The target is [ribosomal protein bS18]-alanine N-acetyltransferase from Rhodobacterales.

Target sequence: MRLSAEELAALSARAYIHMKPWNAPAFAGTLEQPASLLVSEPGGFVLGLVVLDEAEILALATDPSLQRQGVGRRLLEAFEAEASTRGAKTVFLEVAAANSPAQRFYSACGYTLTGRRKGYYRHADGTRDDALLMRRALT

Starting nanobody, numbered sequentially along the chain: QWQLVESGGGLVQAGGSLRLSCTASGFTFSWAHFGWYRQTAGNEREWVAFISSWGSTNYADSVKGRFTISRDNAKNTVYLQMNSLKPEDTAVYYCAAIALAEAFASWGQGTPVTVSS

A model of the two together, with the target as the first chain:
Amino acid sequence: MRLSAEELAALSARAYIHMKPWNAPAFAGTLEQPASLLVSEPGGFVLGLVVLDEAEILALATDPSLQRQGVGRRLLEAFEAEASTRGAKTVFLEVAAANSPAQRFYSACGYTLTGRRKGYYRHADGTRDDALLMRRALT
Amino acid sequence: QWQLVESGGGLVQAGGSLRLSCTASGFTFSWAHFGWYRQTAGNEREWVAFISSWGSTNYADSVKGRFTISRDNAKNTVYLQMNSLKPEDTAVYYCAAIALAEAFASWGQGTPVTVSS
Repeated sequence: MRLSAEELAALSARAYIHMKPWNAPAFAGTLEQPASLLVSEPGGFVLGLVVLDEAEILALATDPSLQRQGVGRRLLEAFEAEASTRGAKTVFLEVAAANSPAQRFYSACGYTLTGRRKGYYRHADGTRDDALLMRRALT
Repeated sequence: QWQLVESGGGLVQAGGSLRLSCTASGFTFSWAHFGWYRQTAGNEREWVAFISSWGSTNYADSVKGRFTISRDNAKNTVYLQMNSLKPEDTAVYYCAAIALAEAFASWGQGTPVTVSS
């Protein structure tokens, strides 16, 4: 099942607490990119870009009501498999330094910390948060 | 407000070159991904080139080896260097951005390119 841009935006608004969620036009515009890869099910999604031998996860969200049911891991594994089919050898992502739950999730899924981007995320009050760069080599 | 402004289009003879520019404002340029698209008369808009925030590039087969996308983060500008131009490259060229932290996807107004035979 494939979620619409509106469904992706609604799920993001429910799931994101550490950064501003994308709106439907942003999802729609990103999905027009040939490099985009969306893996979704009713309670969650992973959206990324696959360019040559690298894939970046742009957004991953799961409905908070489905916590502890393995939805995020299942979606991430499906994303990695499809990215690998497209030629990706590495997947990476940025996560807010303040978002410890997401950092633990990706660590449990085999991602390692490889860098830090100062001031990468903008909060609503104009302050900024650092991004941690995490990566995983695919087989 | 987010803005993208394309420039550099014009008339050029086949075999010639043009450099298109896309200047961005209203978001953090260095974190955005950019693409060039074009639309010819009577056809759907087609993708031409892509550059990620980390500098990785990809191109449509029809332009590989002739076109180069690049970015200058200090000038908030994305470029499309178009060499060995052909009449079939005649189109209106558009820039688009994916700005992760600002939840932004946008088209510029377009810059027309005409390649005469």

All structures and binding effects described here are computed, not measured.

## Candidate 1: W54A/T57M

W54A/T57M in the binder's CDR2 weakens predicted binding, so the starting design remains the current lead. Binder Trp54 hydrogen-bonds to target Glu54 and rests against Glu56 and Phe92, while binder Thr57 is peripheral. Losing the indole is a plausible cause, but the variant cannot be placed reliably and neither edit is isolated.

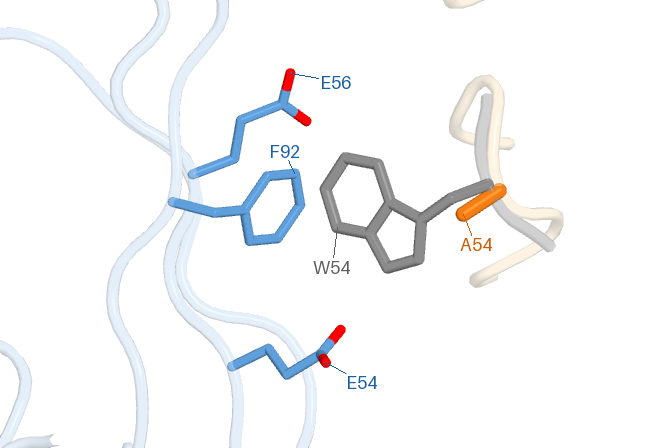
W54A is shown with the old side chain gray, the new one orange, and target Glu54, Glu56 and Phe92 blue. The close-ups each come from a single predicted structure, whose polar contacts are dashed; the text counts only contacts that most of the models share.

## Candidate 2: N58L/A105F

The N58L/A105F variant is predicted to bind far better and becomes the current lead. Binder Asn58 only grazes target Val51, whereas leucine settles against Val51 and Leu52. Binder Phe105 keeps alanine's contacts with target Ala26 and Gly29 and extends along that helix to Thr30. Both edits probably bury more nonpolar surface, though their shares cannot be separated.

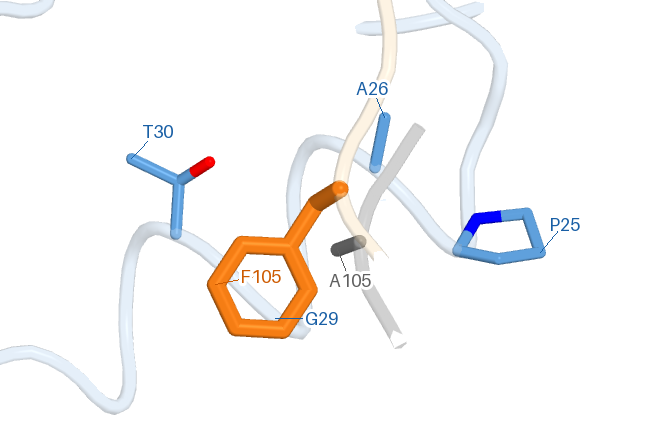
A105F is shown beside target Pro25, Ala26, Gly29 and Thr30.

## Candidate 3: W31Y/I98N

Here W31Y/I98N is examined, and it diminishes predicted binding. Binder Tyr31 meets target Arg117 and Tyr120 as tryptophan does. Binder Asn98 trades a nonpolar contact with target Leu49 for hydrogen bonds to Thr30 and Gln33, which may not repay the cost of burying an amide. Salt bridges to target Glu32 and Arg128 also disappear.

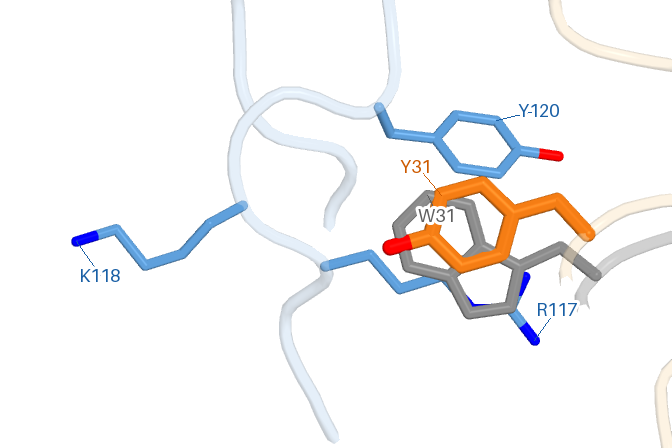
W31Y is shown with target Arg117, Lys118 and Tyr120.

## Candidate 4: S52T/T57V

Once S52T/T57V is made, the binder is expected to grip more tightly than the current lead, and both edits are carried forward. Binder Ser52 has no consistent partner, but threonine reaches target Val51, plausibly through its added methyl group. Binder position 57 stays marginal, so the contacts point toward Thr52 without isolating it.

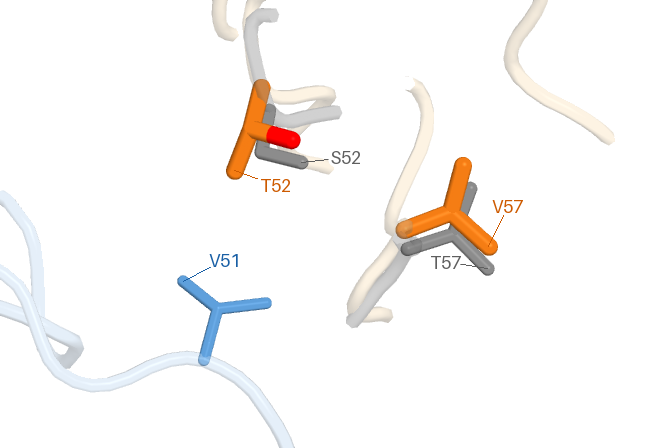
S52T/T57V is shown with target Val51.

## Candidate 5: H33N

H33N within the binder's CDR1 strongly disfavors predicted binding. Asparagine, like histidine, touches target Leu49 and hydrogen-bonds to Glu56. Binder Trp107 loses target Glu32, but the contacts do not explain so large a drop.

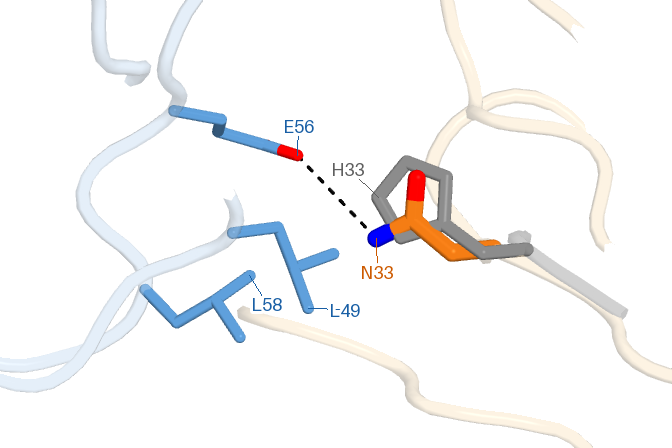
H33N is shown among target Leu49, Glu56 and Leu58.

## Candidate 6: E102W/F105L

E102W/F105L in the binder's CDR3 greatly weakens predicted binding. Binder Leu105 retains target Gly29 but gives up Ala26 and Thr30, suggesting that it covers the helix less well than a flat ring. Binder Trp102 offers little in return, merely brushing target Tyr120. Neighboring binder residues also lose contacts with target Lys20 and Trp22.

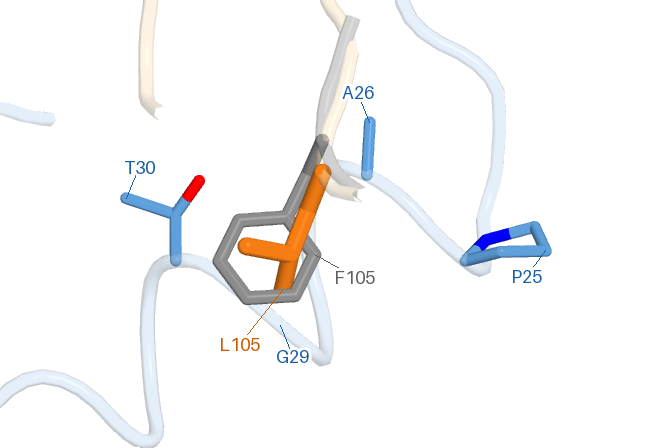
F105L is shown beside target Pro25, Ala26, Gly29 and Thr30.

## Candidate 7: W54R

The W54R variant is predicted to bind worse. Binder Arg54 forms a salt bridge with target Glu54 and still meets Phe92, but lacks tryptophan's packing against Glu54 and Glu56. Even beside two acids, a broad ring appears to be worth more than a complementary charge.

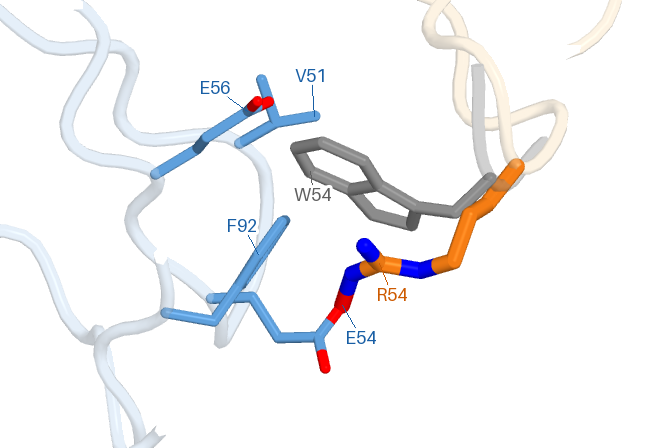
W54R is shown with target Val51, Glu54, Glu56 and Phe92.

## Candidate 8: V57L/L58F

This candidate examines V57L/L58F, which sharply diminishes predicted binding. Binder Leu58 sits against target Val51, whereas phenylalanine only skims Ala35, Val51 and Leu52. Binder position 57 remains peripheral. Contacts with target Thr30, Glu32 and Gln33 are lost elsewhere, so the added bulk may shift how the binder sits.

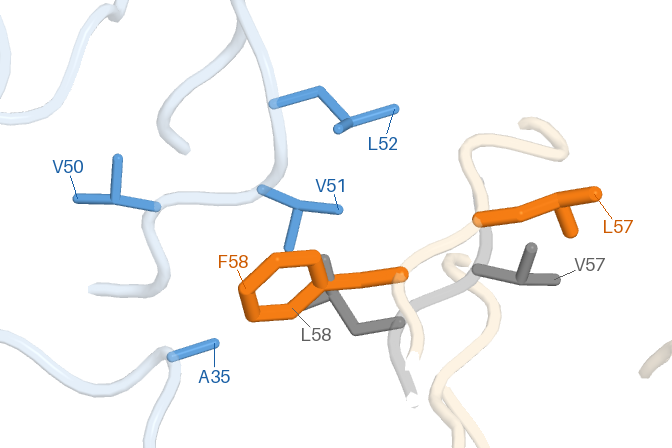
V57L/L58F is shown with target Ala35, Val50, Val51 and Leu52.

## Candidate 9: L100K

With L100K made, the binder is expected to hold the target more tightly, and this variant becomes the current lead. Binder Leu100 lies against target Trp22 and Leu58. Lysine keeps the latter contact, hydrogen-bonds to the backbone of target Ile57 and Glu94, and forms a salt bridge with Glu94. Its hydrocarbon stem and charged tip seem to suit this partly nonpolar, partly acidic site.

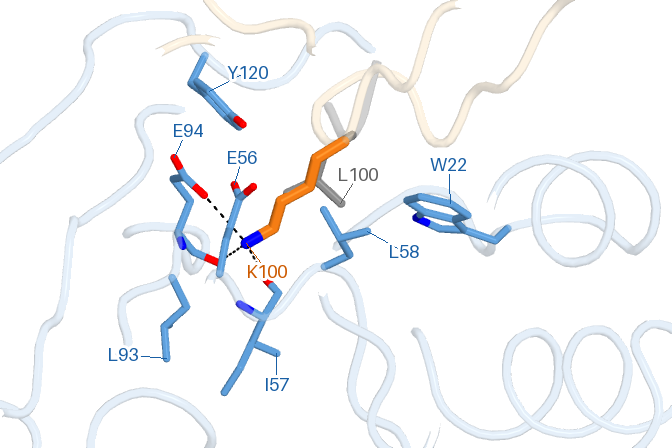
L100K is shown with target residues including Trp22, Ile57, Leu58 and Glu94.

## Candidate 10: K100G/E102L

K100G/E102L within the binder's CDR3 disfavors predicted binding. Binder Gly100 replaces lysine's whole network with a backbone hydrogen bond to target Trp22. Binder Leu102 exchanges a salt bridge to target Arg122 for contact with Tyr120 and Tyr121. The new contacts apparently fail to offset the lost charge pairs.

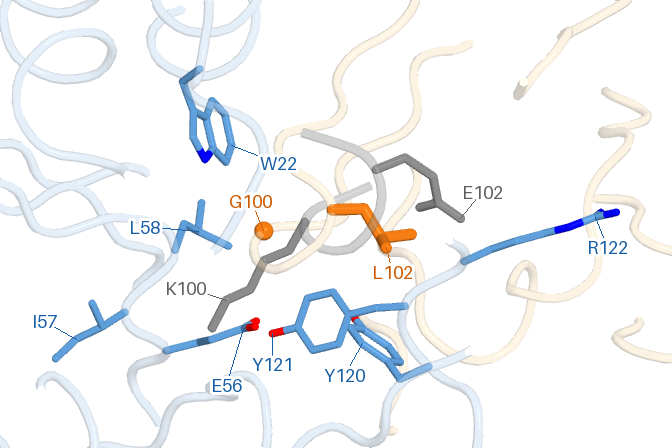
K100G/E102L is shown with target residues including Trp22, Leu58, Tyr120, Tyr121 and Arg122.

## Candidate 11: W31E/F50N

W31E/F50N in the binder's CDR1 and CDR2 greatly weakens predicted binding. Binder Glu31 keeps tryptophan's partners and adds a salt bridge to target Arg117. Binder Asn50 hydrogen-bonds to target Gln33 but abandons Leu49 and Val51. Uncovering that hydrophobic patch is a likely cost, although removing the tryptophan may also matter.

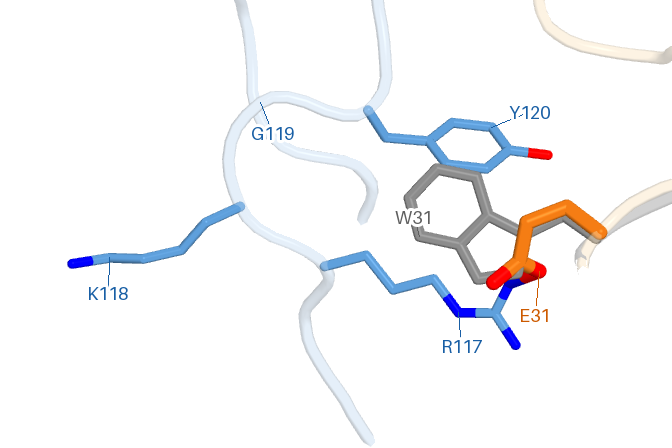
W31E is shown with target Arg117, Lys118, Gly119 and Tyr120.

## Candidate 12: W31F/K100Y

The W31F/K100Y variant is predicted to bind far worse. Binder Phe31 still meets target Arg117 and Tyr120. Binder Tyr100 lies against target Trp22, Leu58 and Ala59, but lacks lysine's salt bridge and its hydrogen bonds to the target backbone. That is the most visible loss, though the smaller ring at binder position 31 may contribute.

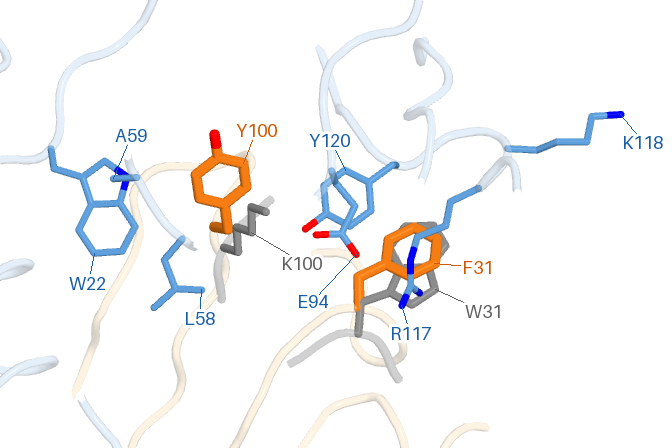
W31F/K100Y is shown with target residues including Trp22, Leu58, Glu94, Arg117 and Tyr120.

## Candidate 13: I98T/A103Q

Here I98T/A103Q is examined, and predicted binding is greatly diminished. Binder Ile98 rests on target Thr30, where threonine makes only glancing contact. Binder Gln103 reaches target Met19 and the Lys20 backbone but forfeits alanine's fit against Lys20 and Trp22. Binder Tyr37 also loses its hydrogen bond to target Gln33. Together, the polar replacements seem to loosen the fit.

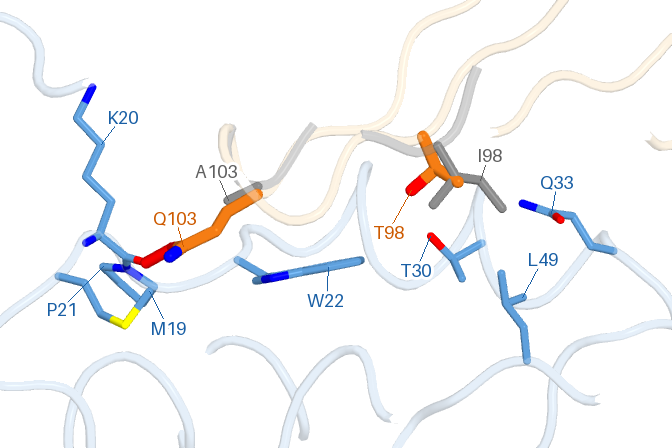
I98T/A103Q is shown with target residues including Met19, Lys20, Trp22, Thr30 and Gln33.

## Candidate 14: W31L/A101Y

Once W31L/A101Y is made, the binder is expected to grip more loosely than the current lead. Binder Leu31 keeps target Tyr120 but loses Arg117. Binder Tyr101 extends beyond alanine's contact with target Tyr120 to Tyr121 and Arg122, hydrogen-bonding to the latter's backbone. Either the lost indole outweighs these gains or the tyrosine carries its own cost.

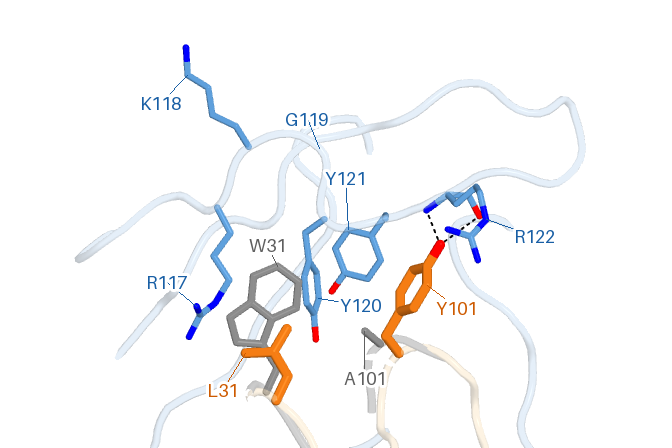
W31L/A101Y is shown along target Arg117 through Arg122.

## Candidate 15: W54R/A101W

W54R/A101W within the binding loops disfavors predicted binding. Binder Arg54 again pairs with target Glu54, but now lies near the like charge of target Arg135. Binder Trp101 adds contacts with target Met19, Glu94, Val95 and Tyr121, and hydrogen-bonds to Glu94 and Tyr120. Since W54R alone is unfavorable, it may account for the result, leaving the value of Trp101 unresolved.

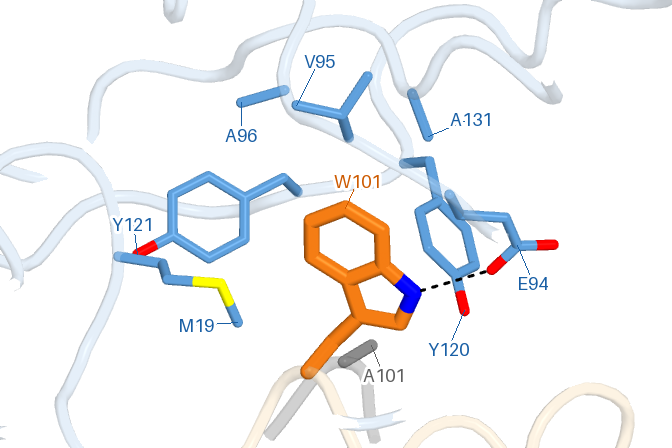
A101W is shown with target residues including Met19, Glu94, Val95, Tyr120 and Tyr121.

## The best design and what the target favors

Candidate 9 is the best overall. It carries S52T/T57V/N58L/L100K/A105F and is predicted to bind far better than the start, with a confidently modelled interface.

Final sequence: QWQLVESGGGLVQAGGSLRLSCTASGFTFSWAHFGWYRQTAGNEREWVAFITSWGSVLYADSVKGRFTISRDNAKNTVYLQMNSLKPEDTAVYYCAAIAKAEAFFSWGQGTPVTVSS

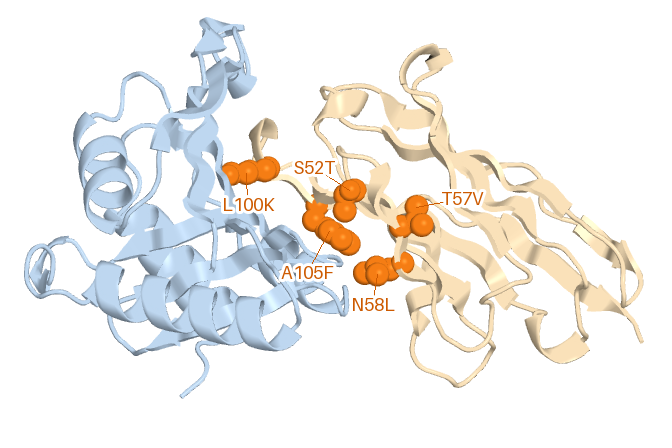
The final complex shows the target pale blue, the binder pale orange, and side chains that differ from the start as orange spheres.

The predictions favor nonpolar cover for target Leu49, Val51 and Leu52, supplied by binder Phe50, Thr52 and Leu58. They also favor binder Phe105 and Ile98 on the target helix around Thr30, and a small Ala103 beside target Trp22. Binder Trp31 covers target Arg117 and Tyr120, and every candidate replacing it fares worse. All these preferences rest on paired edits.

Single edits give firmer support for three binder residues: Lys100 reaching target Glu94, Trp54 against target Glu54 and Phe92, and His33 beside target Leu49 and Glu56. Binder framework residues Tyr37, Arg45, Trp47 and Trp107 engage target Glu32 through Pro34, but no candidate varies them.

The predictions argue against making the binder's hydrophobic contacts polar, enlarging its positions 57 and 58 together, or giving up Lys100. A new hydrogen bond or salt bridge often fails to improve predicted binding when existing packing is lost along the way.